# Side-chain swaps in a nanobody against a DNA repair methyltransferase

The starting design was a 126-residue nanobody modelled against loops and helices of a bacterial methylated-DNA--[protein]-cysteine S-methyltransferase.

Target sequence: MRQKLTPFQKAVYAATMEIPLGETRSYAWIARRIGSPKSSRAVGNALNKNPYAPFVPCHRVISSDGSLGGFRGGLVKKLRLLKQERKFSRAKKSMVVSR

Starting nanobody: QVQLQESGGGLVQPGSSLRLSCAASGFTFDDDMNHWVRQAPGKGPEWVSIIIPILGSTNYATSVKGRFSISRDNPSKTLYLQMNSLRPEDSAVYYCARSRPGTPPTPYGGLDFDYRGQGTQVTVSS

Folding the sequences together gives this model.
């Protein structure tokens, strides 16, 4: 059976793709970005069902208090991915400066 | 049968542009994720770009962001990669590839795609 996405799911995943490598955004930020500011829990549910990981980078979405929130692959994996992405972001900035 | 055929590679000078094409046949084009991947001699494959048609969204490896642009033409079932401001480090065999939603993640190395073509060589040399 082919993937069927609701308009809400499409909006959540598209907004999530806007988050740059090495950065994070909150579930509330996603909810506001898609024009549904009260929908943070529903955003979390949509991200838990994300079939496009890691290309839709749901691991970059965290709680507004800075805690990791949820993650389908477990919070240890989420933290590892975020740390790796911060390393790549710093290394890229160093390469650009030394050019 | 699913078939992917890359074309448009060549030998160019640094700073040049190239447009790569990937002709697809034997499958519907509309629900799958389409990728460009490249492989330089003696190196592992490097993911370059994705288009996710159902979302209307694209993304790029940081090494090419701002210089490369992925697009597709649904009637002709053709995927494109516009490569601008080419550098010697962009030299590689470029492959188009398909993956389906729910494919296990190997995001930055060891990509495992359902299908890819035979590739097209891009050489950027002064």
């Amino acid at each position: 059976m082919r993937q069927k996405l609701t308009p809400f799911q499409k909006a959540v995943y598209a907004a999530t793709m806007e988050i740059p490598l090495g950065e994070t955004r909150s579930y509330a930020w996603i909810a506001r970005r898609i024009g549904s500011p009260k929908s943070s829990r529903a955003v979390g549910n949509a991200l838990n069902k994300n079939p496009y990981a890691p290309f839709v980078p749901c691991h970059r979405v965290i709680s507004s208090d800075g805690s990791l929130g949820g993650f389908r692959g477990g919070l240890v994996k989420k933290l590892r991915l975020l740390k790796q992405e911060r390393k790549f972001s710093r290394a890229k900035k160093s390469m650009v400066v030394s050019r | 049968q699913v078939q992917l055929q890359e074309s448009g590679g060549g030998l160019v000078q640094p700073g040049s542009s190239l447009r790569l094409s990937c002709a697809a046949s034997g499958f519907t084009f509309d629900d799958d994720m389409n990728h460009w991947v490249r492989q330089a001699p003696g190196k592992g494959p490097e993911w370059v770009s994705i288009i996710i048609p159902i979302l209307g969204s694209t993304n790029y490896a940081t090494s090419v962001k701002g210089r490369f642009s992925i697009s597709r033409d649904n009637p002709s079932k053709t995927l494109y990669l516009q490569m601008n401001s080419l550098r010697p480090e962009d030299s590689a065999v470029y492959y188009c590839a398909r993956s389906r939603p729910g494919t296990p993640p190997t995001p930055y190395g060891g990509l495992d795609f359902d299908y890819r073509g035979q590739g097209t060589q891009v050489t950027v040399s002064s």

Numbering is sequential along each chain and follows no antibody scheme. Every structure and outcome reflects a computed view of the interface rather than a laboratory measurement.

The nanobody sat on a largely hydrophobic patch. Its H35, W47 and I50 gathered around target F55, its M33, I52 and P101 met target Y52, and its I52 and S57 covered target M17. Binder I54 and L55 leaned on target K10. Polar links joined binder D31 to target R2, binder T62 to target K92, binder G102 to target P51 and binder Y108 to target E85.

Each mutant was made from, and compared with, the reference: the best design so far, initially this one.

## P101Y/P107G

In the model, P101Y/P107G seemed strongly unfavorable to binding. In the binder's CDR3, P101 had rested against target Q3, P51 and Y52, while P107 grazed target P54. The mutant could not be placed reliably. Removing two rigid prolines may have loosened the loop.

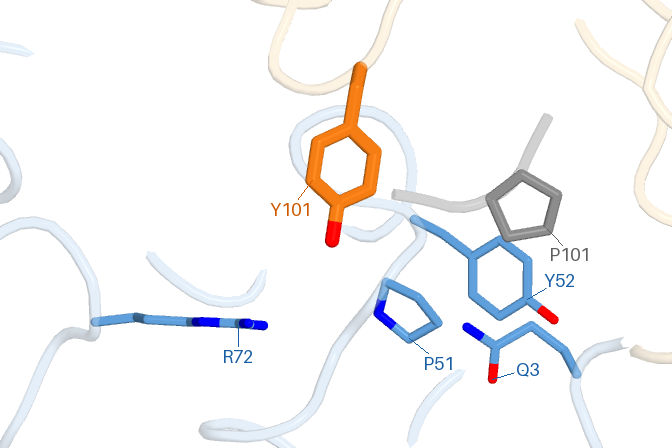
P101Y is overlaid on the reference pose, with the old side chain gray, the new one orange and target Q3, P51, Y52 and R72 blue. Only one of the repeated predictions is pictured each time, with dashes for its possible hydrogen bonds; the discussion ignores those that don't recur across predictions.

## I50M/I52F

According to the prediction, the I50M/I52F mutant bound far worse than the reference. These CDR2 isoleucines had together covered target F55, M17 and Y52, and no dependable pose remained. Both swaps preserved hydrophobicity, which suggested a problem of shape.

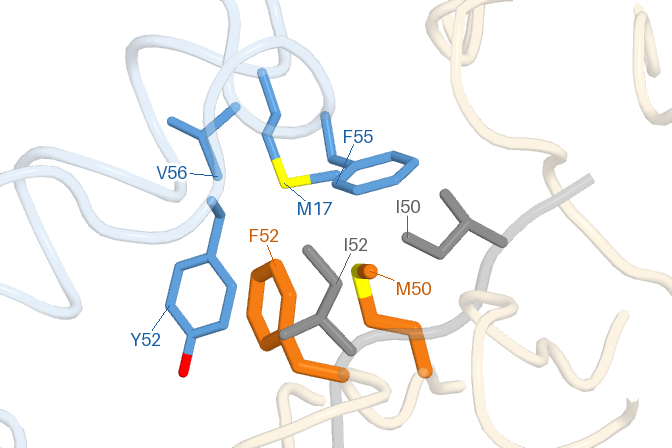
I50M and I52F are shown with target M17, Y52, F55 and V56.

## D31Q/Y108D

For D31Q/Y108D, predicted binding was lower, and the pose was uncertain. Neutral glutamine could not reproduce the salt bridge from binder D31 to target R2. Aspartate at binder position 108 may also have repelled target E85, the tyrosine's hydrogen-bond partner.

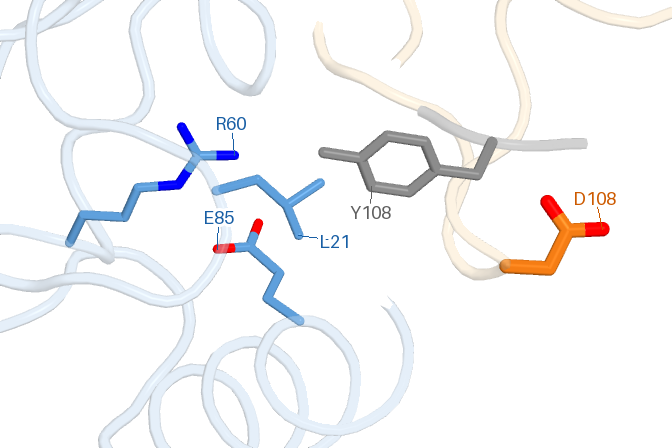
Y108D is overlaid on the reference pose beside target L21, R60 and E85.

## D31Y/I50W

Following D31Y/I50W, the modelled complex was far less stable and had no clear arrangement. The binder gave up a charge facing target R2, and tryptophan may have been too bulky for the space beside target F55.

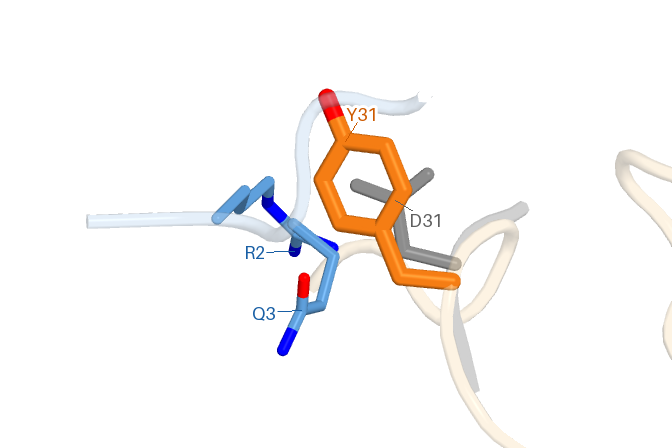
D31Y is overlaid on the reference pose near target R2 and Q3.

## L55W/P101N

Placed in the reference, L55W/P101N seemed highly unfavorable to predicted binding. Binder L55 had lain against K10 and Y13 on a target helix, and binder P101 against target Q3, P51 and Y52. Without a reliable pose, crowding by tryptophan and loss of the proline's packing both remained plausible causes.

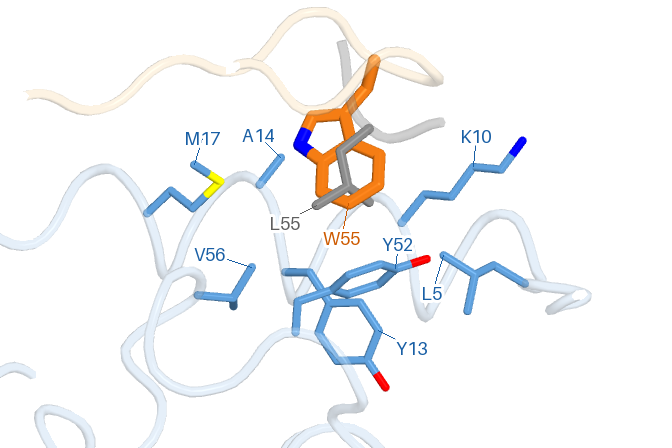
L55W is overlaid on the reference pose near target K10, Y13, A14 and M17.

## I52R/P105V

The I52R/P105V mutant was predicted to bind far worse than the reference, with no trustworthy placement. Binder P105 had only brushed target A53, whereas binder I52 sat against target M17 and Y52. A long, charged arginine probably suited that hydrophobic site poorly.

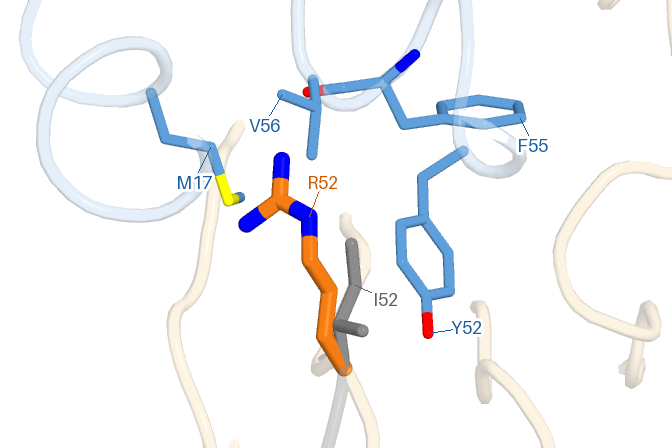
I52R is overlaid on the reference pose among target M17, Y52, F55 and V56.

## P104N/P105V

For P104N/P105V, predicted binding was higher, and this mutant became the reference. Binder position 104 made no lasting contact before or after. Binder V105, however, packed against target F55, where proline had merely grazed target A53. Binder T106 and P107 also settled onto target P54 and F55, respectively.

Removing the adjacent prolines may have let CDR3 mould itself to this patch. The presence of V105 here also pointed to I52R as the likelier liability in the preceding mutant.

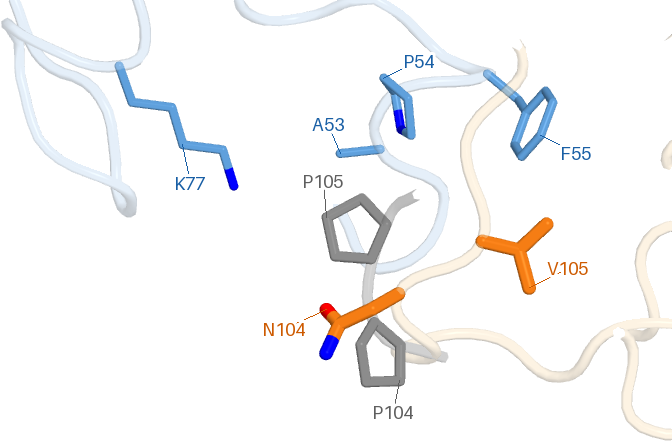
P104N and P105V are shown with target A53, P54, F55 and K77.

## R100L/Y108L

Following R100L/Y108L, the computed complex was less stable. Binder R100 had lain near the like-charged target R2, while L100 made no persistent contact. Binder Y108 had packed against target L81 and E85 and hydrogen-bonded to the latter, but leucine only skimmed that region. This loss may have outweighed any relief of repulsion.

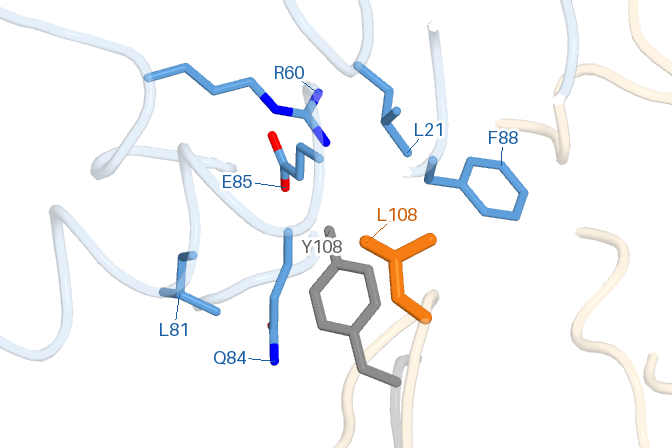
Y108L is shown with target L21, L81, Q84 and E85.

## N59M/T106V

The swaps N59M/T106V seemed strongly unfavorable to binding in the model. Binder M59 gained packing against target M17 and F55, but valine at binder position 106 lost threonine's hold on target P54. Binder Y108 also traded its hydrogen bond to target E85 for contact with target L21. The added hydrophobic packing apparently failed to offset a disturbed CDR3.

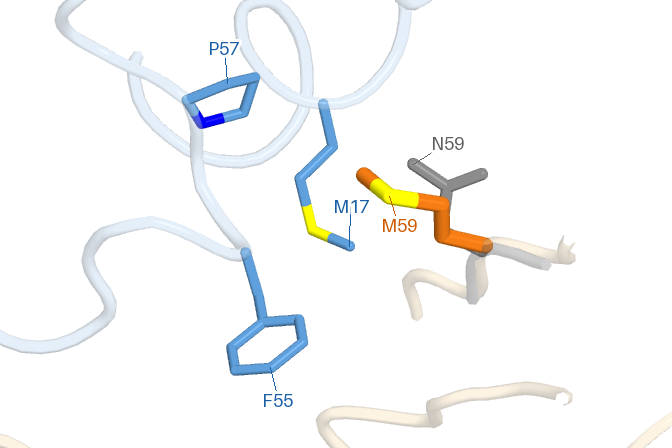
N59M is shown with target M17, F55 and P57.

## D31L/R100Q

According to the prediction, D31L/R100Q bound far worse than the reference, and its placement was unresolved. In this reference, binder D31 hydrogen-bonded to the backbone of target Q3, which a leucine side chain cannot do. Removing the binder's positive charge near target R2 did not rescue the mutant.

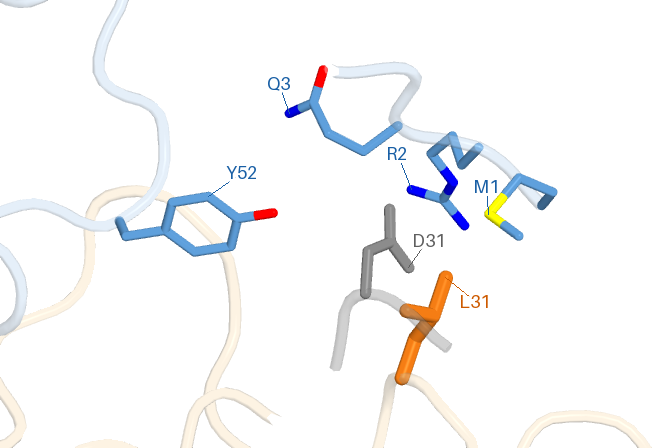
D31L is overlaid on the reference pose near target M1, R2, Q3 and Y52.

## R100Y/Y108V

For R100Y/Y108V, computed binding was much lower, and no reliable pose emerged. Valine lacked both the reach and the hydroxyl with which binder Y108 had engaged target E85. All three mutants replacing binder R100 had now fared poorly, although none isolated its effect.

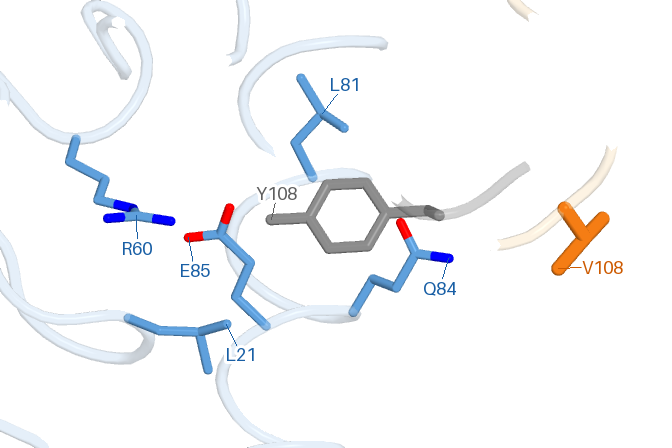
Y108V is overlaid on the reference pose beside target L21, R60, L81 and E85.

## T103S/G110N

Following T103S/G110N, the modelled complex was more stable, and both swaps were carried forward. Neither CDR3 position touched the target consistently, before or after. Elsewhere, binder N59 gained a hydrogen bond to the backbone of target M17. The effect may have been indirect, since local contacts did not explain it.

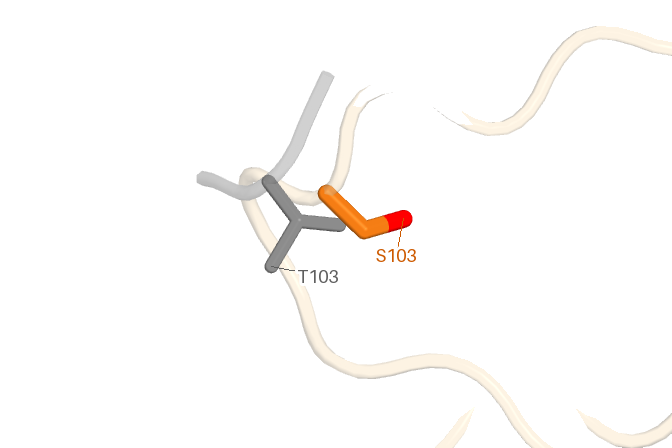
T103S is shown with no target residue close enough to draw.

## F29I/I52V

In the new reference, F29I/I52V seemed very unfavorable to predicted binding. Binder position 29 grazed target R2 with either side chain. Binder V52, one carbon smaller than isoleucine, kept target M17 but no longer reached target Y52. Binder L55 also left target Y13, and binder N59 lost its hydrogen bond, suggesting that a small gap had unsettled CDR2.

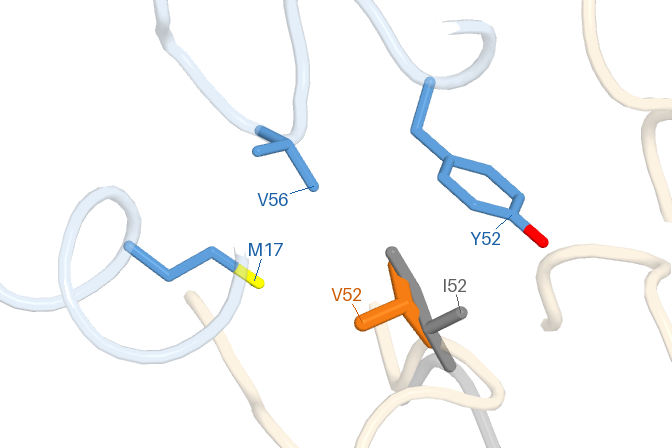
I52V is shown with target M17, Y52 and V56.

## N59F/G102F

The N59F/G102F mutant was predicted to bind far worse than the reference. Binder N59 and G102 had hydrogen-bonded to the target backbone at M17 and P51, respectively. Packing replaced both bonds: F59 met target M17, V97 and S98, and F102 met target N50, P51, A53 and R72.

The pose shifted, perhaps to accommodate the rings. Although other contacts formed, binder M33, I52 and L55 parted from target F55, M17 and Y13, respectively.

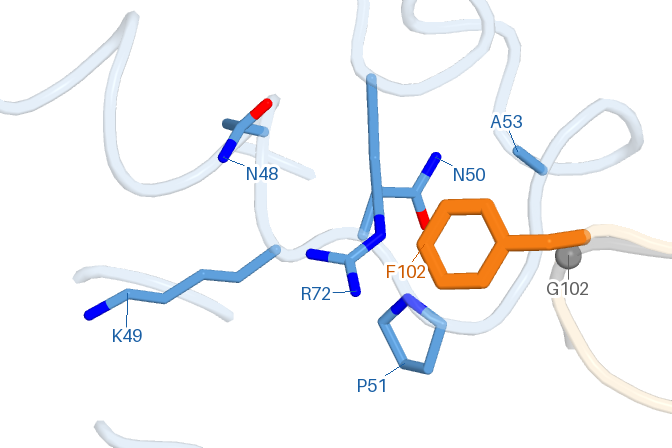
G102F is shown with the earlier binder overlaid on the new pose, near target N50, P51, A53 and R72.

## S57Q/P101W

For S57Q/P101W, predicted binding was much lower. Binder Q57 kept target M17 and added target A14, but nearby binder N59 lost its hydrogen bond. Binder W101 touched target Q3 and P51 while giving up proline's contact with target Y52. As with tyrosine and asparagine here, the missing proline ring may have mattered.

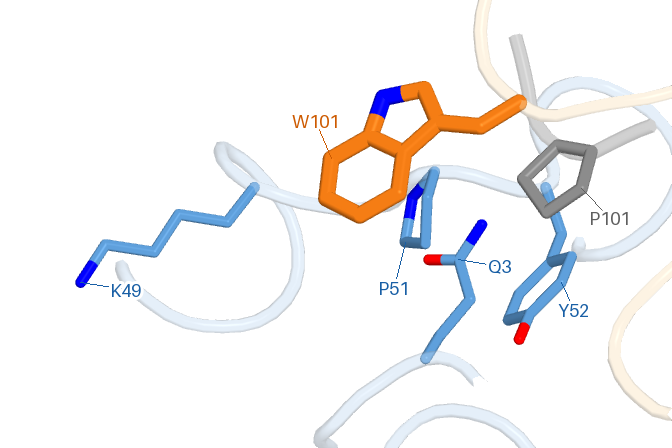
P101W is shown with target Q3, K49, P51 and Y52.

## I52K/Y108R

Following I52K/Y108R, the computed complex was far less stable and lacked a well-defined pose. Lysine put a charge where binder I52 had met target M17 and Y52. Binder Y108 had by now hydrogen-bonded to target R60 as well as E85, and an arginine may have been repelled by the former.

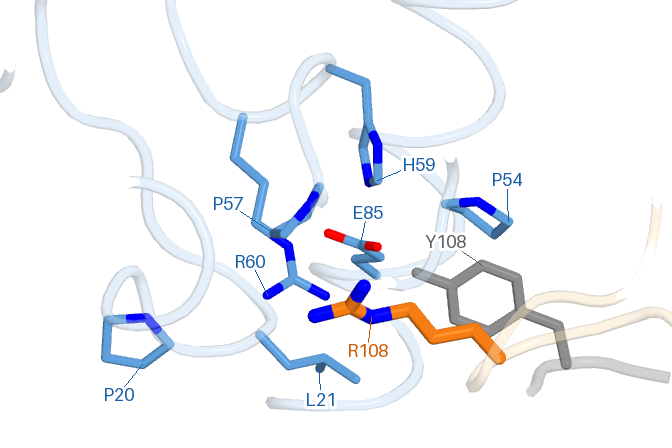
Y108R is overlaid on the reference pose near target L21, H59, R60 and E85.

## N34E/Y108H

Placed in the reference, N34E/Y108H seemed favorable to predicted binding, and both swaps were kept. Binder position 34 had no sustained target contact in either form. Binder H108 lay against target F88, giving up tyrosine's contacts with target L21, R60 and E85. Binder D30 gained a salt bridge to target R2, while binder N59 lost its hydrogen bond. The ring packing and new charge pair may together have outweighed these losses.

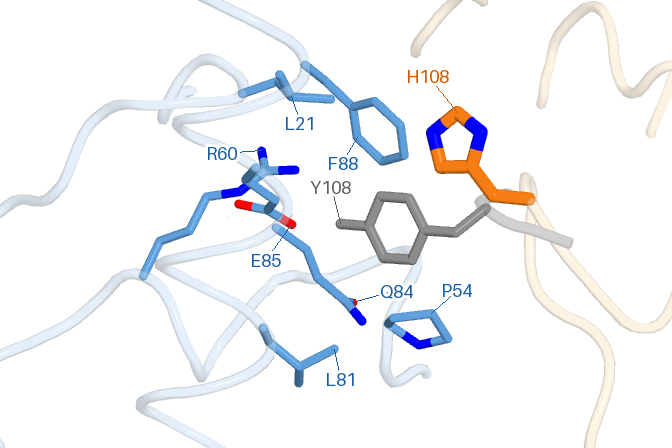
Y108H is shown with target L21, R60, E85 and F88.

## F29Y/I52L

According to the prediction, F29Y/I52L bound far worse than the reference. Binder position 29 had no regular contact either way, and binder L52 still met target M17 and Y52. However, binder I54 lost target K10 and Y52, and binder D31 lost its backbone hydrogen bond to target Y52. Leucine's different branching may have displaced its neighbors, though F29Y could also have contributed.

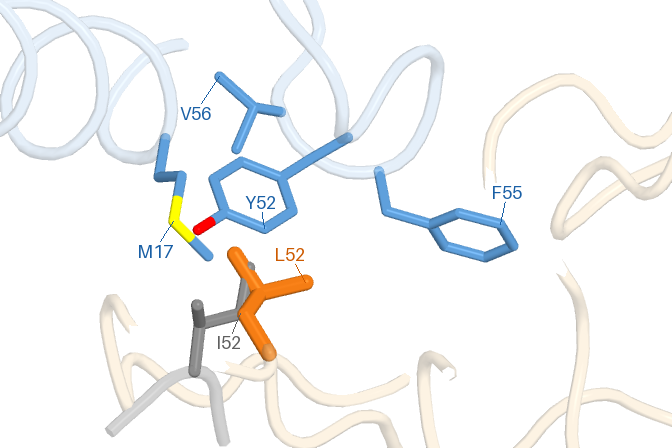
I52L is shown with target M17, Y52, F55 and V56.

## N34E/T103S/P104N/P105V/Y108H/G110N

The best design combined P104N/P105V, T103S/G110N and N34E/Y108H. It was predicted to bind far better than the start, with a confidently modelled interface.

Final nanobody: QVQLQESGGGLVQPGSSLRLSCAASGFTFDDDMEHWVRQAPGKGPEWVSIIIPILGSTNYATSVKGRFSISRDNPSKTLYLQMNSLRPEDSAVYYCARSRPGSNVTPHGNLDFDYRGQGTQVTVSS

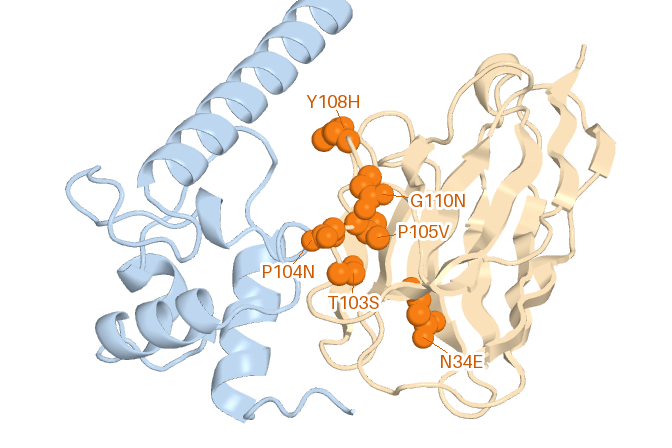
The final complex is shown with the target pale blue, the binder pale orange and side chains that differ from the start as orange spheres.

The predictions favored closely fitted, mostly hydrophobic cover for target F55, Y52 and M17. Binder M33, H35, W47, I50, V105 and P107 surrounded target F55. Binder I52 spanned target M17 and Y52, with binder I54 and P101 also on Y52 and binder L55 on the adjoining helix. Around this core, the favored binder had acidic D30 and D31 near target R2, a glycine at 102 bonded to the target P51 backbone, threonine at 106 against target P54, and an aromatic ring at 108, best represented by histidine against target F88.

The predictions disfavored every mutant replacing binder I52, whether with a larger, smaller, charged or differently branched residue. They also disfavored those replacing binder D31, R100 or P101, adding bulk at 50, 55, 57, 59 or 102, or removing the ring at 108. Because all swaps came in pairs, these preferences for individual positions remained inferences.